A nanobody against a Terrabacteria acyltransferase

Target, an acyltransferase from the Terrabacteria group (possibly a single domain): MTKKFWYILYLIFGAHLPTSSRFSPAKKIRRFFSRRIVAYQGDNVNIEKNASFTPALKIGDWSGIGINCEVNGPVTIGKYVMMGPEVVIYTSGHNFERTDIPMQQQGSSETKPVFIDDDVWIGRRAIIMPGVHIGKGCVVGAGAVVTKDVPDYCVVGGVPAKILKRREENCNEGE

Starting nanobody: EVQLVESGGGLVQAGGSLRLSCVASGIAKLSDSIAWYRQPPGNERDWVATIHRDETYYADSVKGRFTVSRDNAKNTLYLQMNSLEPEDTATYYCWDRSKQIWGQGTLVTVSS

Structure prediction before any mutation:
């Protein structure tokens, strides 16, 4: 069970170290702390400078969280995921349906987990909204705001994100 | 073409149980990430539960009462619904998140 204390140690000794490209040992130091915090961490995970995450994070082999990324709440990241700098992932928000009281008095919305499957590339400053599933092999364009599930092997972009093109379709029926 | 077919809906008294099933047509396999949604009369579809590979997630309103599972040998997704309440009355849909296909739905009516 990961303690909040390990996250404080990560902030003190790991988060502010130079980027992994400028100081390669920083990758191992940040990974050491994150392993003791997150719910699951695979092999060769790269947590970049000033990345923030929670104990609910699951992240698979050869995946990374980019510089200044903010990964909030229960997020499951598969293998070989490339996450650019300043990506933000939300899993909840504020309720706003009532108009007879201020929104700050309506409480937090229900937590909805986010899933990012294998071999996904998320561009710089993309925003992923609560409950979204990004299928395997997708590319999310820089600055995109993803509000709906993305099928496998799609390129999406824009605000709100739309499918811009499809990558090679699966040719094997019945798998 | 792939279609999802839900079954198991019906009329049940409050406190009762139902088990819903979702299968993919033909020889297609259900994807790793499948969700159950429900649409109460006159309302939008609400998320109920997700199974992603071996892990399950539930909406707060059903946590502890509903269990999602799958049988890979039968290529079937299940939703076991216990302690049903009138508020659970809805048409229940399965959603294959990777293929982005909906089933046609199965109606569940819970009488008081």
């Amino acid at each position: 069970m990961t303690k909040k204390f390990w996250y404080i140690l990560y902030l003190i000794f790991g988060a502010h170290l130079p980027t992994s490209s400028r100081f390669s040992p920083a990758k191992k130091i940040r990974r050491f702390f994150s392993r003791r915090i997150v719910a699951y961490q695979g092999d060769n995970v790269n947590i970049e400078k000033n990345a923030s995450f929670t104990p609910a994070l699951k992240i698979g082999d050869w995946s990374g969280i980019g510089i200044n990324c903010e990964v909030n709440g229960p997020v499951t990241i598969g293998k070989y995921v490339m996450m650019g700098p300043e990506v933000v992932i939300y899993t909840s928000g504020h309720n706003f349906e009532r108009t007879d009281i201020p929104m700050q008095q309506q409480g937090s919305s229900e937590t909805k987990p986010v899933f990012i499957d294998d071999d996904v590339w998320i561009g710089r400053r993309a925003i992923i909204m609560p409950g979204v599933h990004i299928g395997k092999g997708c590319v999310v364009g820089a600055g995109a705001v993803v509000t709906k599930d993305v099928p496998d092997y799609c390129v999406v972009g824009g605000v709100p994100a739309k499918i811009l093109k499809r990558r090679e379709e699966n040719c094997n029926e019945g798998e | 073409e792939v279609q999802l077919v839900e079954s198991g809906g019906g009329l049940v008294q409050a406190g009762g149980s139902l088990r819903l099933s979702c299968v993919a047509s033909g020889i297609a396999k259900l994807s790793d990430s499948i969700a159950w949604y429900r649409q109460p009369p006159g309302n939008e579809r609400d998320w109920v539960a997700t199974i992603h590979r071996d892990e399950t997630y539930y909406a707060d309103s059903v946590k502890g009462r509903f269990t999602v599972s799958r049988d890979n040998a039968k290529n079937t997704l299940y939703l076991q619904m216990n302690s049903l309440e009138p508020e659970d009355t809805a048409t229940y849909y399965c959603w294959d998140r990777s293929k982005q296909i909906w089933g046609q739905g199965t109606l569940v009516t819970v009488s008081s």

The site was mostly loops. It included a nonpolar patch at target P113 and F115, the side chains of K58 and H133, and several acids: E110, D117, D118, D149 and D152. The nanobody approached it with all three binding loops (CDR1, CDR2 and CDR3) and with framework residues W47 and D60. Residues are numbered sequentially along each chain, without an antibody numbering scheme.

All structures and binding effects here are computed estimates that have not been tested by experiment. Each step altered the best design so far and was compared with it, and only improvements were carried forward.

The first step, W95F in CDR3, was predicted to leave binding about the same. Tryptophan had donated a hydrogen bond to target D149, whereas phenylalanine, which has no donor, only grazed it. Binder Q100 also lost its hydrogen bond to the D149 backbone. Neither bond appeared essential.

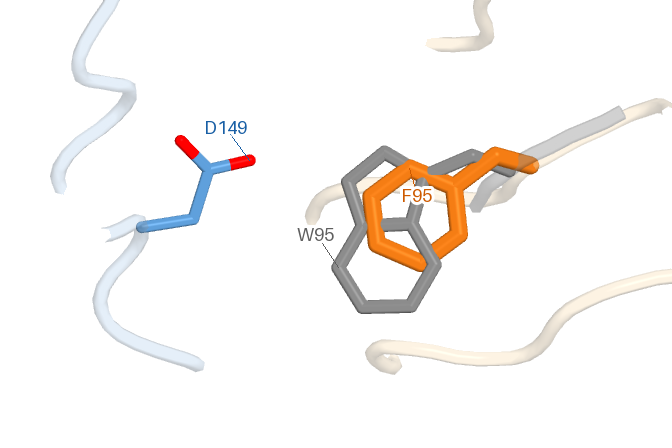
W95F beside target D149, with the old side chain in gray, the new one in orange and target residues in blue. Here and below, any dashes link polar atoms that lie close in one sampled model; the text counts only contacts that most of the models share.

S98K, also in CDR3, made little difference to predicted binding. Serine had held target D152 through a backbone-to-backbone hydrogen bond and a second hydrogen bond. Lysine replaced these with salt bridges to D117 and D152 and lay against H133 and D152. A positive charge suits these acids, but it seemed only to make up for what was lost.

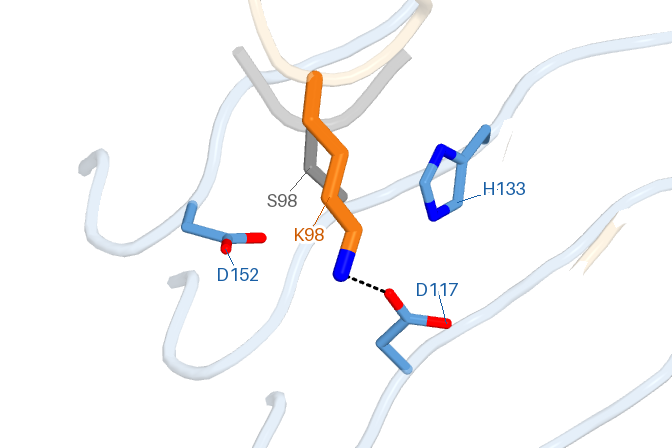
S98K with target D117, H133 and D152.

With S33K in CDR1, the nanobody was less likely to bind, by the model. Serine had rested against target H133. Lysine kept that contact and added a salt bridge to D117, and binder Y57 gained a hydrogen bond to target K58, but binder S98 lost one to D152. That loss, or the cost of confining a long charged side chain, may have outweighed the gains.

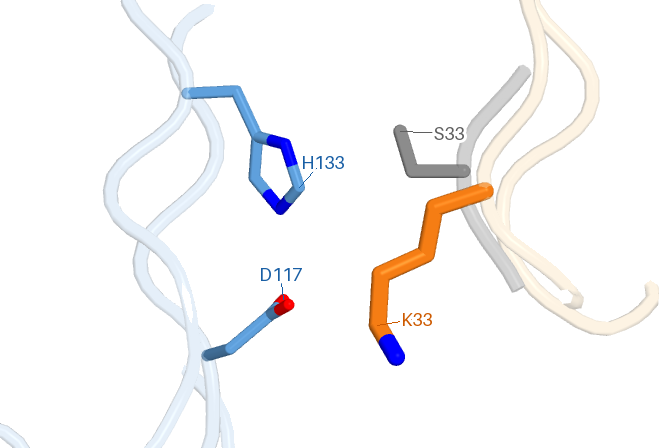
S33K with target D117 and H133.

R97M in CDR3 was predicted to diminish binding sharply. Arginine had donated a hydrogen bond to the backbone of target G131, lain along H133 and formed a salt bridge with D149. Methionine offers length without the charge or the hydrogen-bond donors, and the model could no longer place the nanobody reliably. This suggested that the arginine's polar tip was an anchor.

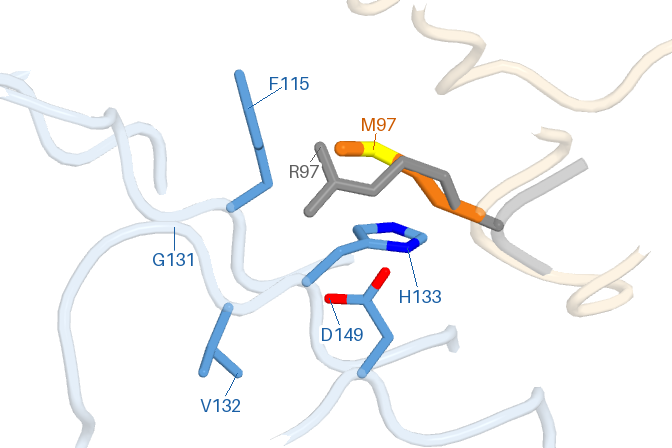
R97M with target F115, G131, V132, H133 and D149.

Y57I in CDR2 was predicted to diminish binding. Like tyrosine, isoleucine touched target P113 and F115, but neighboring contacts fell away: binder W47 left P113, T50 left F115, and E55 no longer lay against K58. A flat ring probably fitted this patch, and supported the residues around it, better than a short branched side chain.

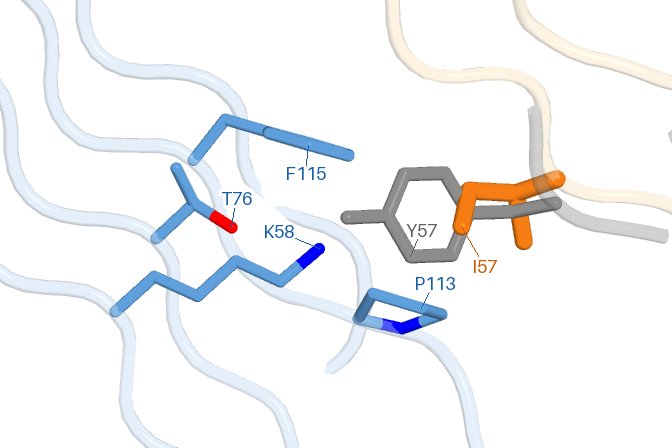
Y57I with target K58, T76, P113 and F115.

By the model, S98G made binding much less likely. No dependable bound arrangement emerged to replace the one in which serine had bonded to target D152. Glycine removes the hydroxyl and gives the backbone more freedom, so it may have loosened this part of CDR3.

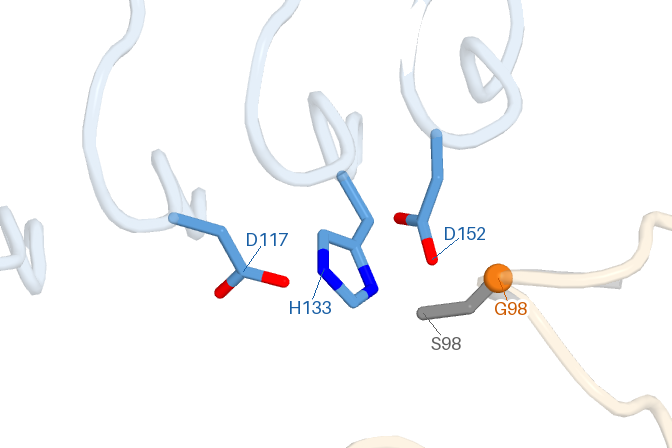
S98G with target D117, H133 and D152.

The next step, E55R/S98G, was also predicted to diminish binding greatly, and the nanobody's placement was uncertain. Binder E55 in CDR2 had formed a salt bridge with target K58, so arginine there would set two positive charges together. However, S98G alone had already caused a large drop, leaving the effect of the charge reversal unknown.

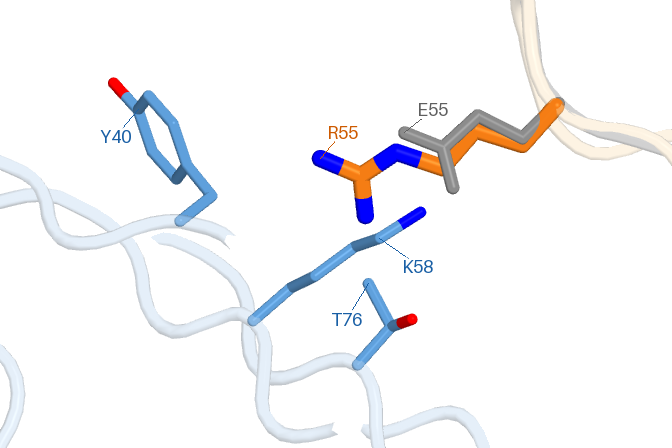
E55R with target Y40, K58 and T76, the variant overlaid on the earlier design's pose.

S33R/Y57F left the nanobody about as likely to bind, by the model. Arginine kept the contact with target H133 and added salt bridges to D117 and D152, while binder Q100 lost its backbone bond to D149. Phenylalanine covered P113 and F115 as tyrosine had. This was consistent with the ring mattering more than the hydroxyl at position 57, although the substitutions could have offset each other.

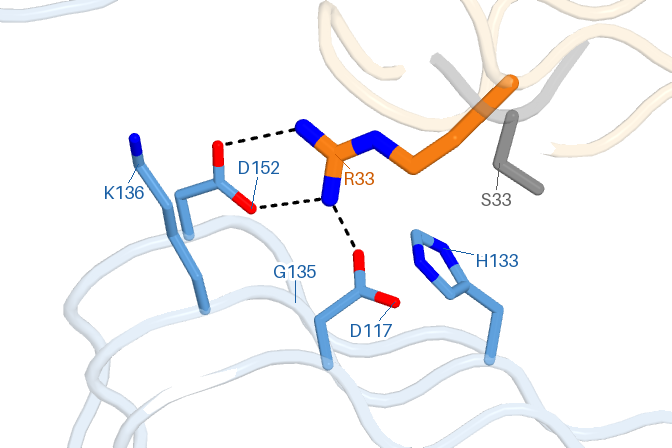
S33R with target D117, H133, G135, K136 and D152.

For I27V/W95F, predicted binding hardly moved. Position 27 in CDR1 had no lasting contact with the target as either isoleucine or valine. F95 again gave up the hydrogen bond to target D149, as did binder Q100, while Y57 gained one to target K58. The result echoed W95F alone.

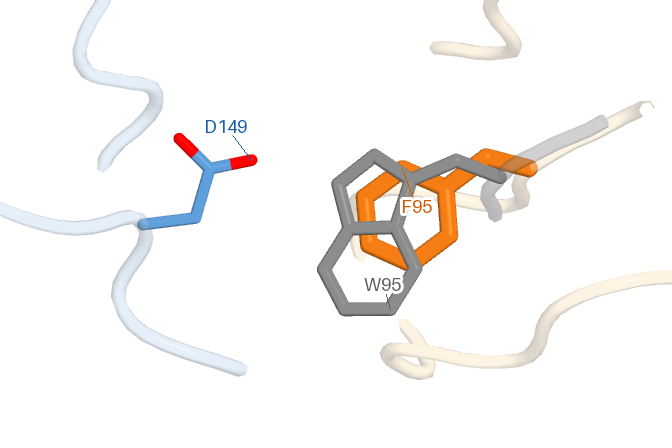
W95F with target D149.

Y57L was predicted to diminish binding severely. Tyrosine had covered target P113 and F115, but with leucine the model found no convincing complex. Both aliphatic replacements had now fared poorly, suggesting that hydrophobicity alone was insufficient here. The contacts did not explain why leucine did worse than isoleucine.

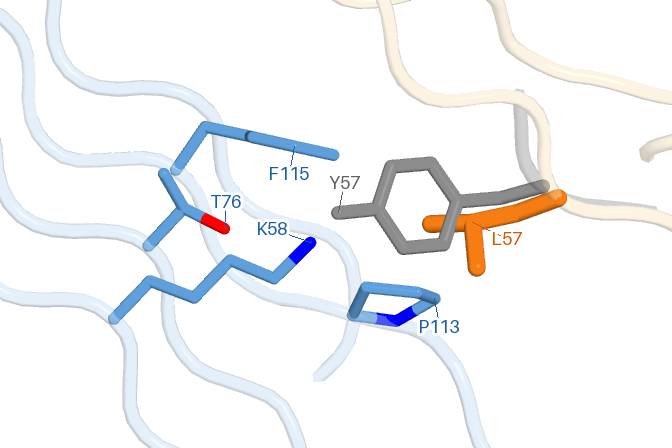
Y57L with target K58, T76, P113 and F115.

The S98I variant was less likely to bind, by the model. Isoleucine leaned against target H133 but lost the serine's hydrogen bonds to D152, and binder S33 switched from resting on H133 to hydrogen bonding with it. Unlike lysine, isoleucine offered D152 no polar partner in exchange, which plausibly explained their different outcomes.

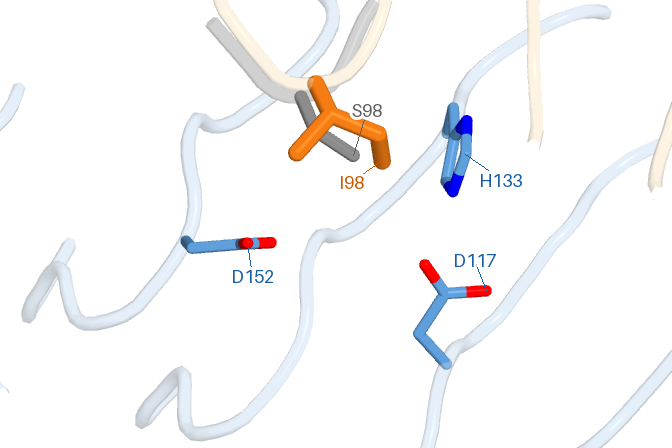
S98I with target D117, H133 and D152.

H52T/R97Q brought a large fall in the predicted likelihood of binding, and no reliable complex emerged. Binder H52 in CDR2 had sat against target F115 and hydrogen bonded to D117, and threonine is shorter and has no ring. Glutamine at 97 could not reproduce the salt bridge to D149. The result agreed with the loss of arginine in R97M, but either substitution could have contributed.

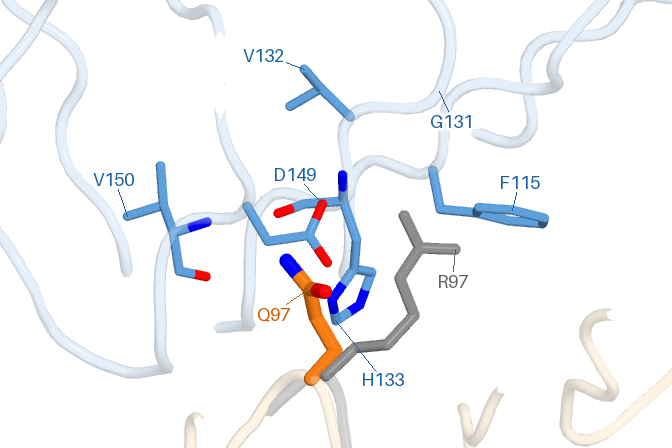
R97Q with target F115, G131, V132, H133, D149 and V150, the variant overlaid on the earlier design's pose.

S33D/Q100G was predicted to boost binding and became the best design so far. Aspartate added a hydrogen bond to target H133, though it sat near the like charge of D117. In CDR3, glutamine had touched target D149 and P151 and bonded to the D149 backbone, whereas glycine only brushed P151. Elsewhere, binder Y57 gained a hydrogen bond to K58, E55 stopped lying against K58, and S98 lost a bond to D152. These mixed changes did not explain the gain, and this step could not assign it to either substitution.

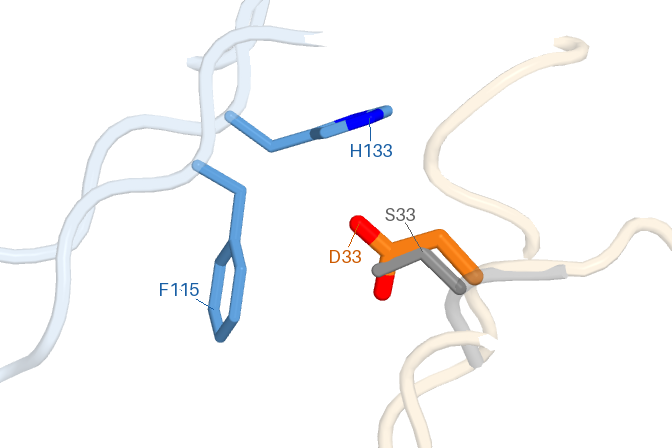
S33D with target F115 and H133.

Added to that design, Y57W made binding more likely, by the model, and was kept. Tryptophan gave up the tyrosine's hydrogen bond to target K58, but it still covered P113 and F115 and also reached P74. Binder W47 shifted from P113 to K112, and T50 left F115. Proline and phenylalanine pack well against aromatic faces, so the broader ring probably made fuller use of this patch.

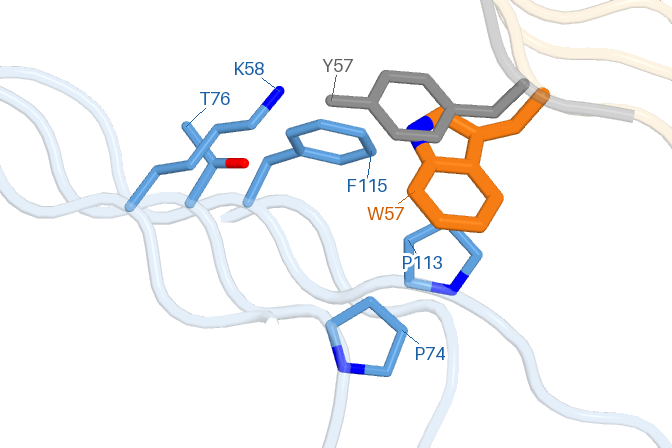
Y57W with target K58, P74, T76, P113 and F115.

D33S, which restored the original serine, was predicted to boost binding further and became the best design so far. Serine still touched target H133, without the hydrogen bond, and removed the negative charge beside D117. Binder S98 regained its bond to D152, and E55 gained one to T76. Relief of repulsion was a plausible cause. The result also hinted that Q100G had supplied the earlier gain, although it was never tried alone.

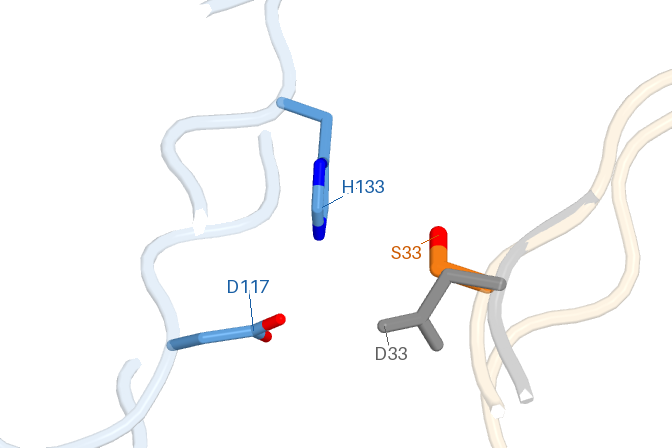
D33S with target D117 and H133.

With E55D/S98G, the model made binding far less likely. The shorter aspartate kept the salt bridge to target K58 but no longer lay against it or bonded to T76. Glycine retained only the backbone hydrogen bond to D152. Binder W47 also left K112, while T50 returned to F115. Given its earlier effect, S98G was the likelier cause, but the aspartate's share was unresolved.

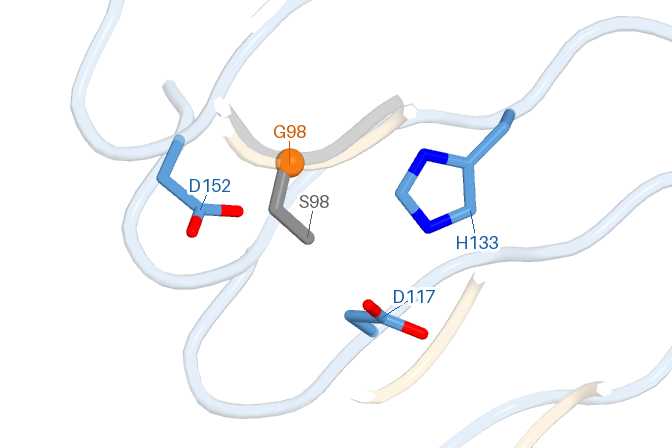
S98G with target D117, H133 and D152.

H52R was predicted to diminish binding greatly. Arginine stayed against target F115 and replaced the histidine's hydrogen bond to D117 with a salt bridge. Binder T50 regained F115, but S33 lost H133 and E55 lost its bond to T76. The longer side chain may have displaced its neighbors from a space better suited to a compact ring.

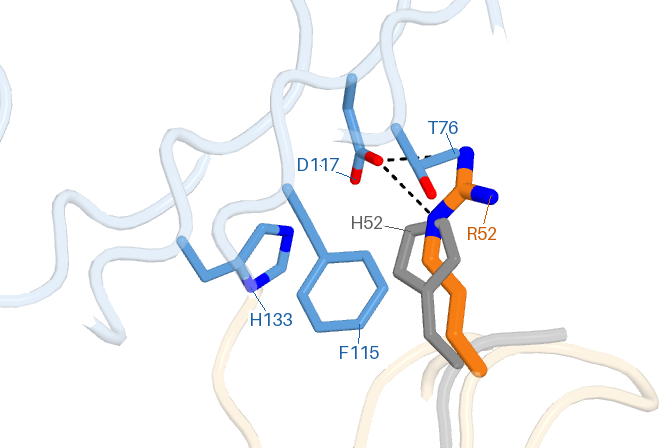
H52R with target T76, F115, D117 and H133.

H52Y/W57I left the nanobody much less likely to bind, by the model. Tyrosine preserved the contact with target F115 and the hydrogen bond to D117, while isoleucine kept P113 and F115 but lost P74. Binder W47 and W95 lost packing against K112 and D149, respectively, although S33 gained a hydrogen bond to H133 and R53 a salt bridge to D117. Isoleucine at 57 had already been unfavorable, so the tyrosine's own effect remained unclear.

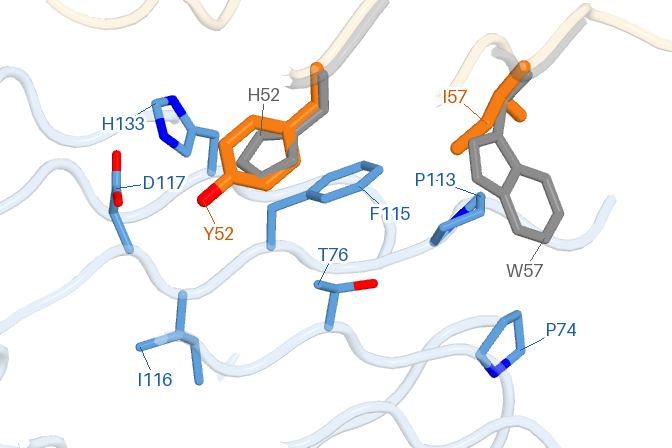
H52Y/W57I with target P74, T76, P113, F115, I116, D117 and H133.

The best design overall was the one reached with D33S, which differed from the start only by Y57W/Q100G. It was predicted to be far more likely to bind than the starting nanobody, and its interface was modeled with confidence.

Final nanobody: EVQLVESGGGLVQAGGSLRLSCVASGIAKLSDSIAWYRQPPGNERDWVATIHRDETWYADSVKGRFTVSRDNAKNTLYLQMNSLEPEDTATYYCWDRSKGIWGQGTLVTVSS

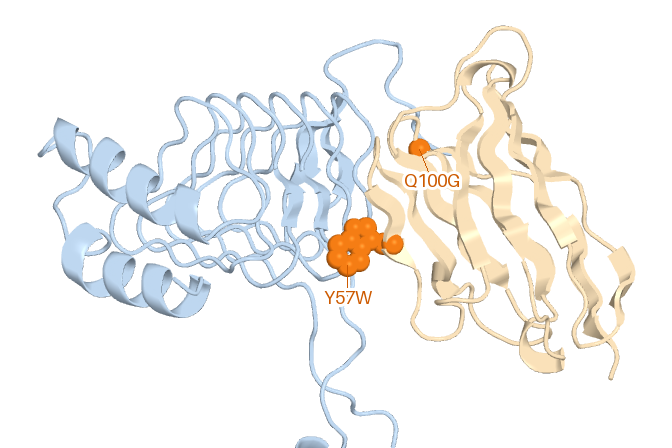
The final complex, with the target in pale blue, the binder in pale orange and the side chains that differ from the start as orange spheres.

For this target, the predictions favored a broad aromatic ring at binder position 57, best of all tryptophan, over target P74, P113 and F115. They also favored keeping arginine at 97 to engage G131, H133 and D149, and histidine at 52 between F115 and D117. Position 98 appeared to need a polar partner for D152, with serine or lysine serving about equally. Small, neutral serine suited position 33 beside H133.

Binder E55 against target K58 and T76, R53 against D118, W47 against K112 and D60 against E110 completed the interface, though none was changed on its own. Position 95 tolerated phenylalanine, and the best design had glycine at 100, giving up the glutamine's contacts.

The predictions argued against leucine or isoleucine at 57, glycine or isoleucine at 98, loss of the arginine at 97, arginine at 52, and lysine or aspartate at 33. Although the site was rich in acids, no variant that added a positive side chain was predicted to boost binding. The modeled gains seemed to come more from fitting the nonpolar patch while preserving the key hydrogen bonds and salt bridges.